How does a small protein grip a surface that mixes bare strand backbone, greasy side chains and scattered charges? That is the problem posed by this site on PFQ25.10c, from Actinomycetes. Nonpolar groups benefit from being covered, while polar groups that lose their water need new partners.

The target sequence is: MLGWVAASRVSDRCAYAGVVEHSVYVHPGARGRGVASALLKALVDSTERAGIWTIQSGVFPENTASLAVHQRAGFRVIGTRERIGRHHGVWRNVVLVERRSPAIT

The starting design, an 87-residue minibinder, is: QSPFELLPFMDENGNIVLDKKINKAFSKLRPNSKKSKKRAKKFLKLLKKEFGKKLGKKVFKSMKSHVKKKTGKEGLSARPSVLFLNN

Folding the sequences together gives this model.
């Protein structure tokens, strides 16, 4: 197994039934082989077939590789959530990225 | 509510796989209950069966943050997506 992507709905509210958040994982031994790009493409295809119109995720600003892969997959930066996380005692900014499906109108 | 769960993974041959059995087990995970611990153990057993003991444990550990998000009460997690495990 070289990597995985998982998605779940962000809200119980029916108005947001088509909105999911995702996490992507690439095995360290598989880095630099296009695994994340292929997984995000599979996520986009599967979510559109399921009627999901928006995919969201948070990325650390320092994780430029993840930001670049998401932008290539059609995600845009919504904004930076300042000091929203505390990770091992350290305050962390989180960049919110989002893809709106062009196919679901 | 009916949760939407999707778990595509890439196998060692580079194929994208949507395993219905794994996705079904993943979809049964629930927030903070006695049943959530039992379901997590069943999910780990299934991962071990499909990927072997060593890889199944590694996959389960890497998914642990996403399972926490699913059991949380907030819409968007404060934890960013893990593109790579930070070590």
């Amino acid at each position: 197994m070289l990597g995985w992507v998982a998605a779940s709905r962000v809200s119980d509210r029916c108005a947001y039934a088509g909105v999911v958040e995702h996490s992507v994982y690439v095995h360290p031994g598989a880095r630099g082989r296009g695994v994340a790009s292929a997984l995000l493409k599979a996520l986009v295809d599967s979510t559109e077939r399921a009627g999901i119109w928006t995919i969201q995720s948070g990325v650390f600003p320092e994780n430029t590789a993840s930001l670049a892969v998401h932008q290539r997959a059609g995600f845009r930066v919504i904004g930076t959530r300042e000091r929203i996380g505390r990770h091992h005692g350290v305050w962390r900014n989180v960049v919110l990225v989002e893809r709106r499906s062009p196919a679901i109108t | 509510q009916s949760p939407f769960e999707l778990l595509p993974f890439m196998d060692e041959n580079g194929n994208i796989v949507l395993d219905k059995k794994i996705n079904k087990a993943f979809s049964k995970l629930r927030p903070n209950s006695k049943k959530s611990k039992k379901r997590a153990k069943k999910f780990l057993k299934l991962l071990k069966k499909e990927f072997g003991k060593k890889l199944g444990k590694k996959v389960f550990k890497s998914m642990k943050s996403h399972v926490k998000k699913k059991t949380g009460k907030e819409g968007l997690s404060a934890r960013p997506s893990v593109l790579f495990l930070n070590n």

The binder lays its first strand along target residues 2 to 7, sets its third helix against target W4 and Y25, and reaches target F60 with its tail. Each candidate makes one mutation in the best design so far. All structures here are computer models, and the effects on binding are predicted from them, not measured.

## Candidate 1: L6N

The thing to know about L6N is that it is predicted to weaken the interaction. L6, in the binder's first strand, makes a backbone hydrogen bond with target A7 and rests against target S46. The asparagine variant cannot be placed reliably, so a need for nonpolar bulk here is only an inference. The starting design stays.

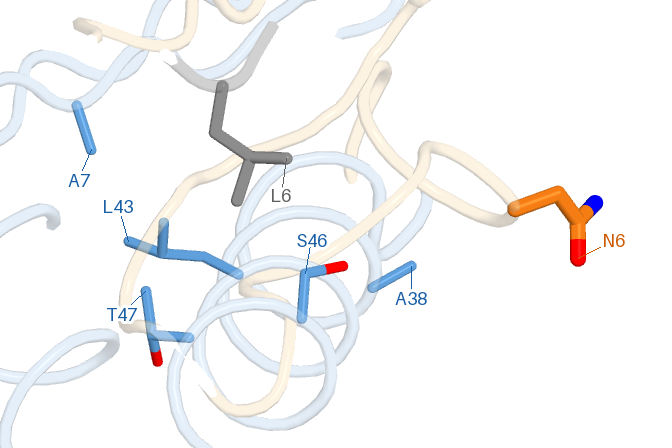
L6N laid onto the earlier pose, with the old side chain gray, the new one orange, and target residues including A7, L43 and S46 blue. These views use one predicted model apiece and draw its polar contacts as dashes; the text follows the consensus of the predictions, so the two can differ.

## Candidate 2: Q1F

For the Q1F variant, the modelled interface binds worse. The binder's first residue has no consistent target contact as glutamine, and with phenylalanine the binding arrangement is uncertain. The contacts offer no explanation, and Q1 is kept.

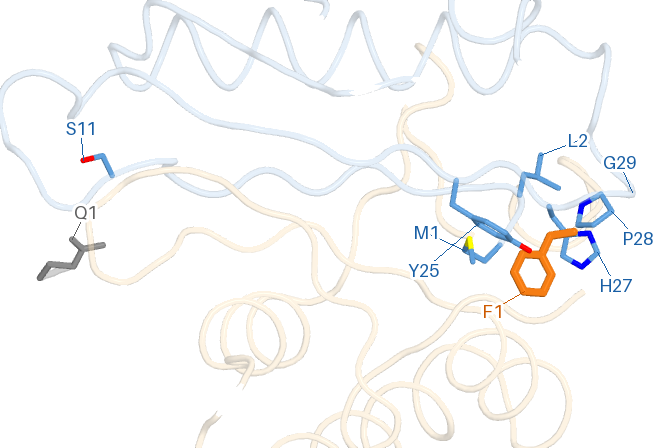
Q1F laid onto the earlier pose, with target M1, L2, Y25 and H27.

## Candidate 3: G56D

Carrying G56D, the binder is predicted to form a far stronger interaction than the starting design does. G56 sits in the loop before the third helix, with no lasting hold on the target. Aspartate lies against target H27 and hydrogen-bonds to it. Nearby, binder K58 gains target P28 and binder V59 gains target Y25 and H27, although binder L6 leaves target S46.

A carboxylate is a good acceptor for a histidine ring's NH, and this pairing plausibly anchors the start of the helix. G56D is carried forward.

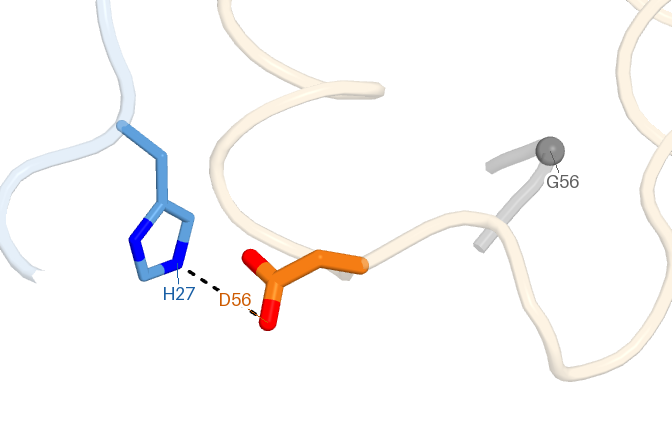
G56D beside target H27, with the old binder laid onto the new pose.

## Candidate 4: V59M

Next is V59M, and the result is expected to bind about as tightly as the best design so far. In the third helix, V59 touches target M1, Y25 and H27. The longer methionine keeps these and adds target L2, to no evident benefit. Either nonpolar side chain seems adequate, and valine stays.

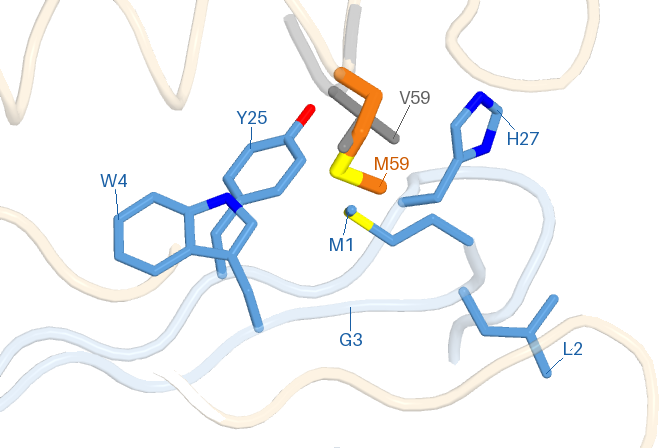
V59M with target M1, L2, Y25 and H27.

## Candidate 5: E12F

The main point about E12F is that it greatly weakens predicted binding. E12, in the loop after the first strand, hydrogen-bonds to the backbone of target M1. A phenyl ring cannot do that, and it finds no stable contact of its own. The binder shifts, losing contacts that include the backbone bond from its S81 to target G58. The glutamate may help hold the binder in position, and it is retained.

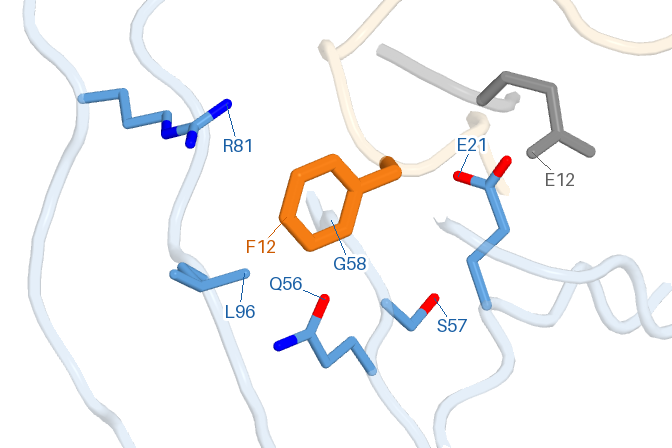
E12F, with the old binder laid onto the new pose and target E21, G58 and R81 drawn.

## Candidate 6: L55V

For the L55V variant, computed binding is far worse. L55, in the loop before the third helix, only grazes target M1, and valine actually sits more snugly against it. But the binder moves, and its L76, P80 and L83 come away from target E21, F60 and V24, respectively. Valine branches close to the backbone, which may reshape the loop at the expense of distant contacts. Leucine stays.

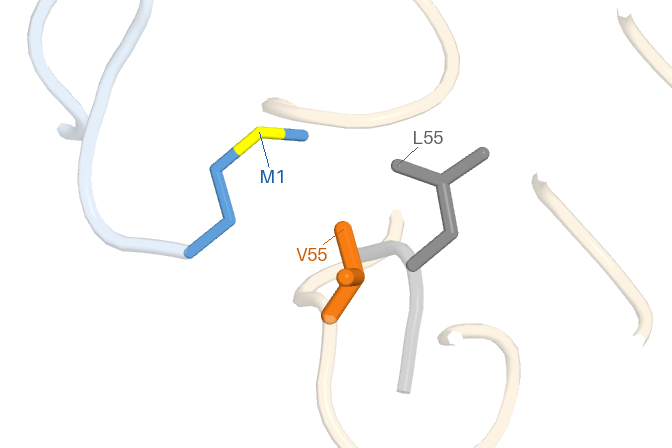
L55V next to target M1.

## Candidate 7: E5K

With E5K, the binder's predicted interaction roughly matches that of the best design so far. E5, just before the first strand, hydrogen-bonds to target S8. Lysine instead makes a backbone bond with target A7 and lies against target R9, bringing like charges together. Binder P3 gains a backbone bond to that arginine, while binder F4 loses several contacts. The gains and losses appear to cancel, and E5 remains.

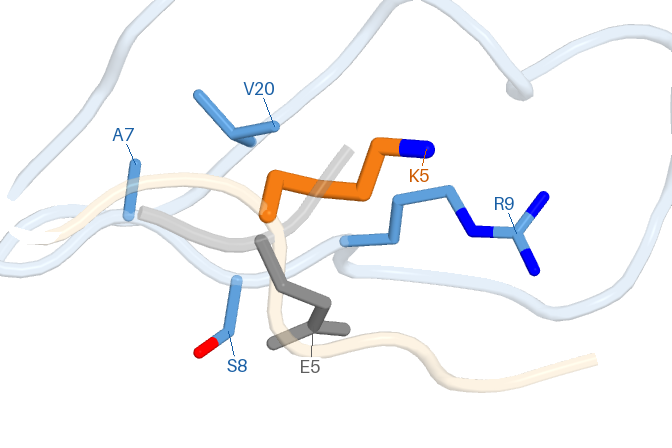
E5K with target A7, S8, R9 and V20.

## Candidate 8: F84V

The mutation here is F84V, and the modelled binder holds on about as tightly as before. In the tail, F84 leans on target Y25 and R31, with a backbone hydrogen bond to the latter. Valine only brushes target Y25, V26 and R31. The ring's contacts seem to add little in this arrangement, but the change is not adopted.

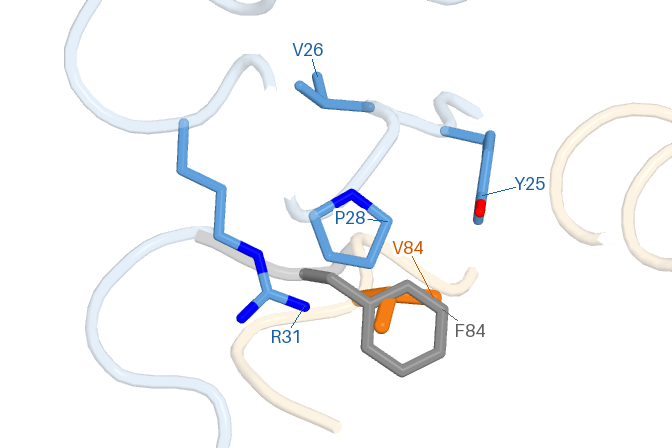
F84V with target Y25, V26, P28 and R31.

## Candidate 9: F4E

What matters about F4E is that it weakens the predicted interaction. F4, in the binder's opening loop, covers target V20, T47, A50 and I52 and makes a backbone bond with target R9. Glutamate keeps none of this, although binder S2 and P3 pick up target R9 and I52. A carboxylate is probably a poor match for this largely nonpolar patch, so F4 stays.

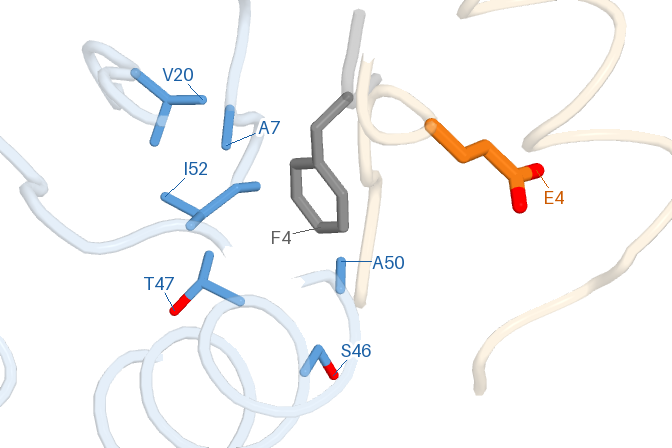
F4E with target V20, T47, A50 and I52.

## Candidate 10: K69R

For the K69R variant, the interface is predicted to bind better. From the third helix, both lysine and arginine form a salt bridge with target E21, and binder V82 now also meets target V59. Arginine's broad guanidinium group may offer better hydrogen-bond geometry, though the contacts do not establish that. K69R joins G56D in the best design so far.

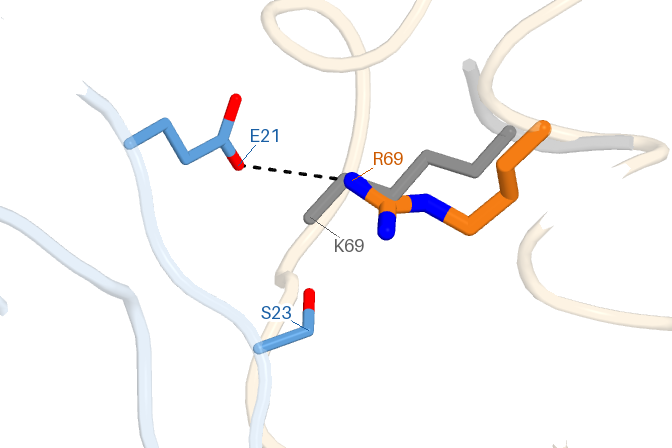
K69R with target E21 and S23.

## Candidate 11: L6G

Carrying L6G, the binder is expected to interact far more weakly than the best design so far. The backbone bond to target A7 survives, but binder F4 loses target V20 and binder R69 loses its salt bridge to target E21. Flexible glycine may loosen the first strand. Asparagine also favors strands less than leucine does, so that reading fits both substitutions. L6 is kept.

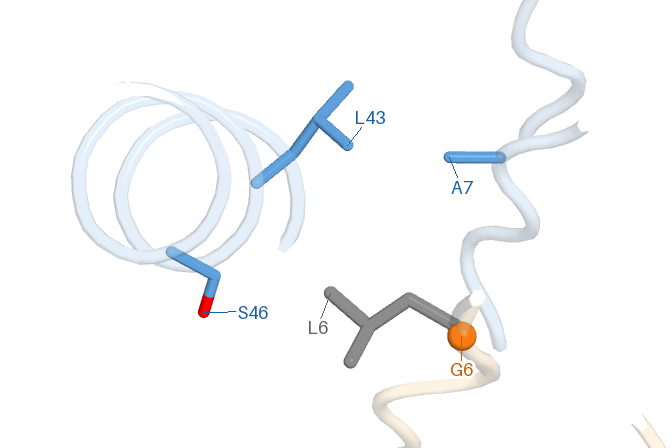
L6G with target A7, L43 and S46.

## Candidate 12: P8V

Now comes P8V, which gives a tighter predicted binder than the best design so far. Both residues make a backbone bond from the first strand to target V5, though valine loses proline's packing against it. The neighbors rearrange: binder L6, D11 and E12 gain target L43, M1 and L2, respectively, while binder M10 and I16 give up some contacts.

Proline fits poorly in a regular strand and valine fits well, so the benefit may come from backbone shape. P8V is carried forward with G56D/K69R.

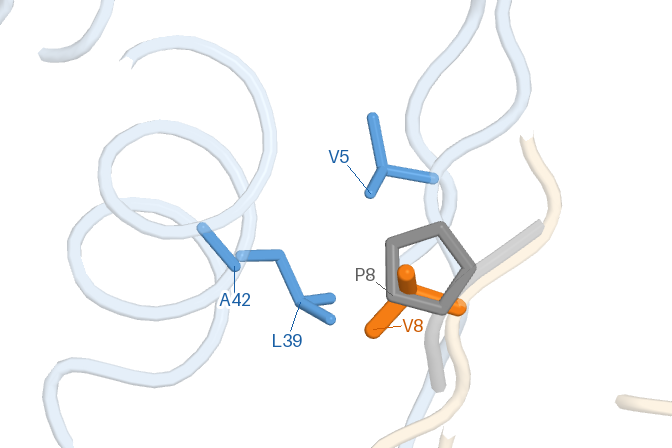
P8V with target V5, L39 and A42.

## Candidate 13: L7N

The thing to know about L7N is that it leaves predicted binding about the same. L7, in the first strand, rests on target W4 and A6, whereas asparagine just skims target V5 and A6. New contacts, from binder V8 to target V5 and binder I16 to target L39, may compensate. Leucine remains.

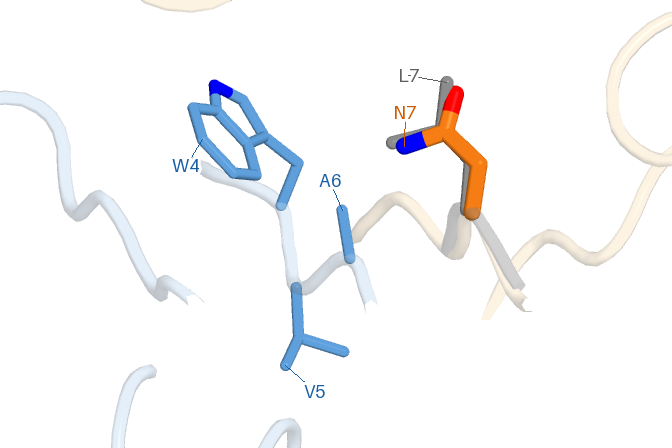
L7N with target W4, V5 and A6.

## Candidate 14: F4K

For the F4K variant, the modelled interface binds much as before. Binder F4 now spans target V20, S46, T47, A50 and I52, of which lysine keeps only A50. Its longer hydrocarbon stem may suit the patch better than glutamate did, although the two are tested in different backgrounds. F4 is retained.

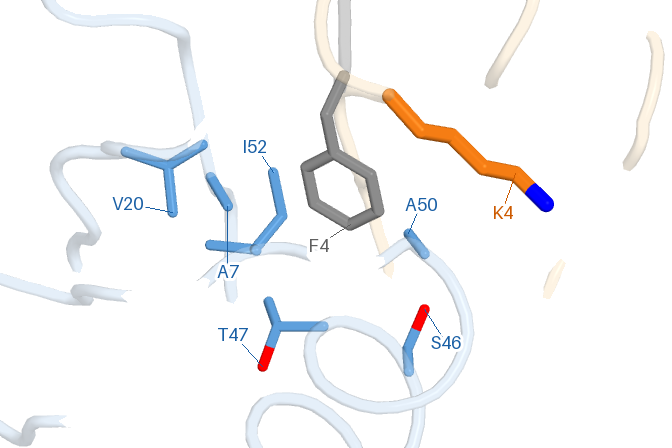
F4K with target V20, S46, T47, A50 and I52.

## Candidate 15: D56L

With D56L, the computed interaction is far weaker than that of the best design so far. Leucine resembles aspartate in shape, but its side chain cannot hydrogen-bond, and this loop position loses its contact with target H27 altogether. Together with the glycine result, this suggests that the polar pairing matters more than bulk. D56 stays.

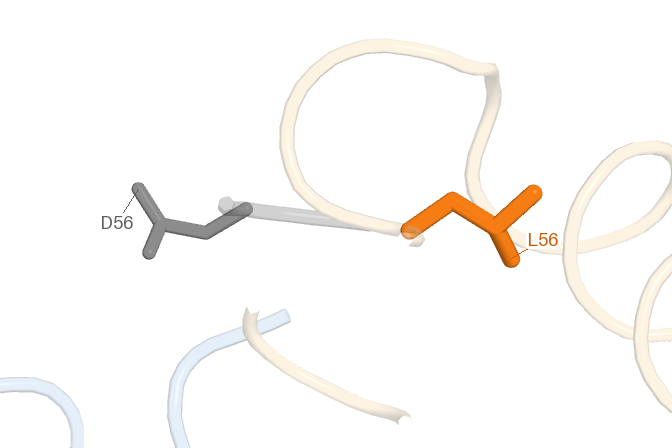
D56L, with the old binder laid onto the new pose and no target residue near enough to draw.

## Candidate 16: L76V

This time the mutation is L76V, and predicted binding is about as tight as before. L76, in the loop after the third helix, touches target E21, while the shorter valine has no regular partner. A nonpolar contact with a charged residue is plausibly worth little. The best design so far is unchanged.

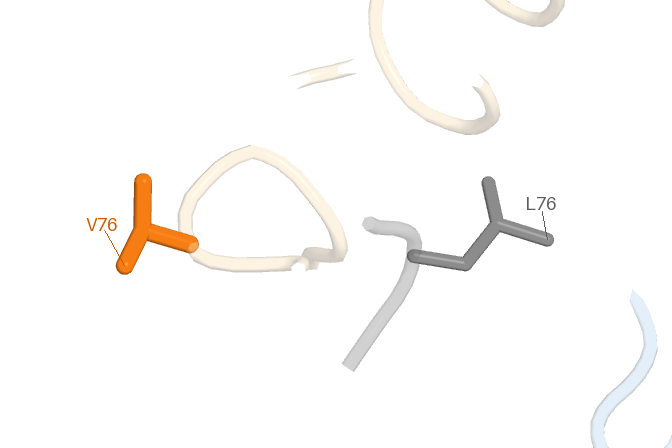
L76V, with the old binder laid onto the new pose and no target residue within drawing range.

## Candidate 17: F4L

The upshot of F4L is that the predicted interaction hardly changes. Of the patch that binder F4 covers, leucine touches only target I52, while binder L6 picks up target S46. As with lysine, the aromatic ring appears dispensable, but replacing it gains nothing and F4 stays.

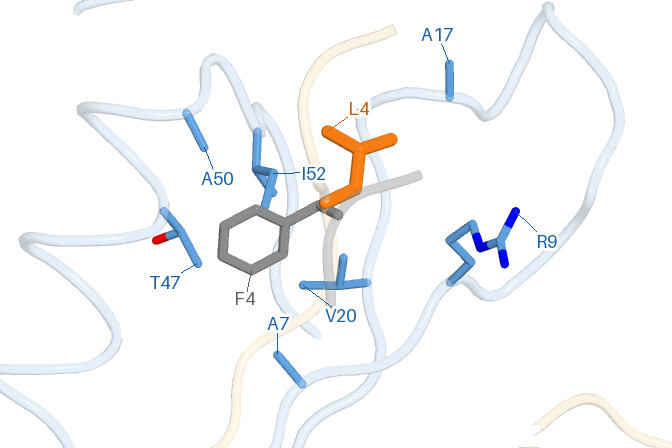
F4L with target V20, T47, A50 and I52.

## Candidate 18: E5D

For the E5D variant, the interface is expected to bind about equally well. The shorter acid keeps the opening loop's hydrogen bond to the backbone of target R9 and still touches target S8, but no longer hydrogen-bonds to it. That bond seems optional, as E5K also suggests. E5 is kept.

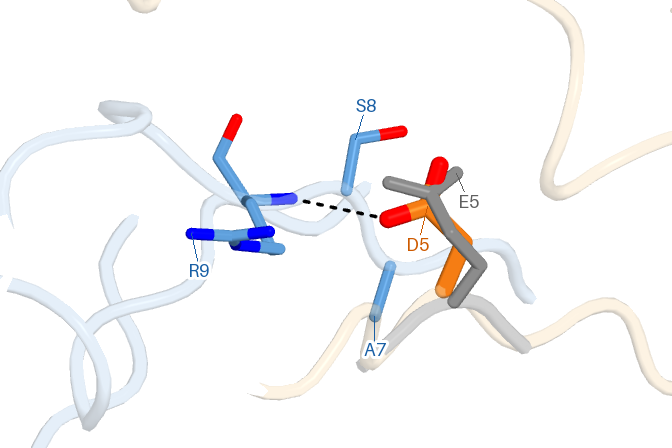
E5D with target A7, S8 and R9.

## What this target wants

The best design overall carries P8V/G56D/K69R and is predicted to bind far better than the start.

Its sequence is: QSPFELLVFMDENGNIVLDKKINKAFSKLRPNSKKSKKRAKKFLKLLKKEFGKKLDKKVFKSMKSHVKRKTGKEGLSARPSVLFLNN

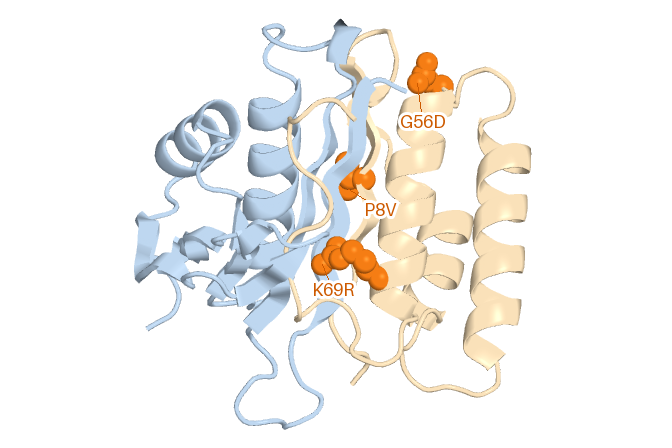
The final complex, with the target pale blue, the binder pale orange and the P8V/G56D/K69R side chains as orange spheres.

The predictions favor a well-formed binder strand paired with target residues 2 to 7, with leucine at binder position 6 and valine over proline at 8. They also favor well-placed acids: binder D56 against target H27, and binder E12 at the backbone of target M1. In the third helix, valine or methionine at 59 can cover target M1, Y25 and H27. Arginine is preferred to lysine at 69, although its salt bridge to target E21 does not persist in the final model.

Binder positions 4, 5, 7, 76 and 84 accept at least some substitutions with little predicted effect. The models disfavor phenylalanine at 1 or 12, glutamate at 4, glycine or asparagine at 6, valine in place of L55, and glycine or leucine at 56.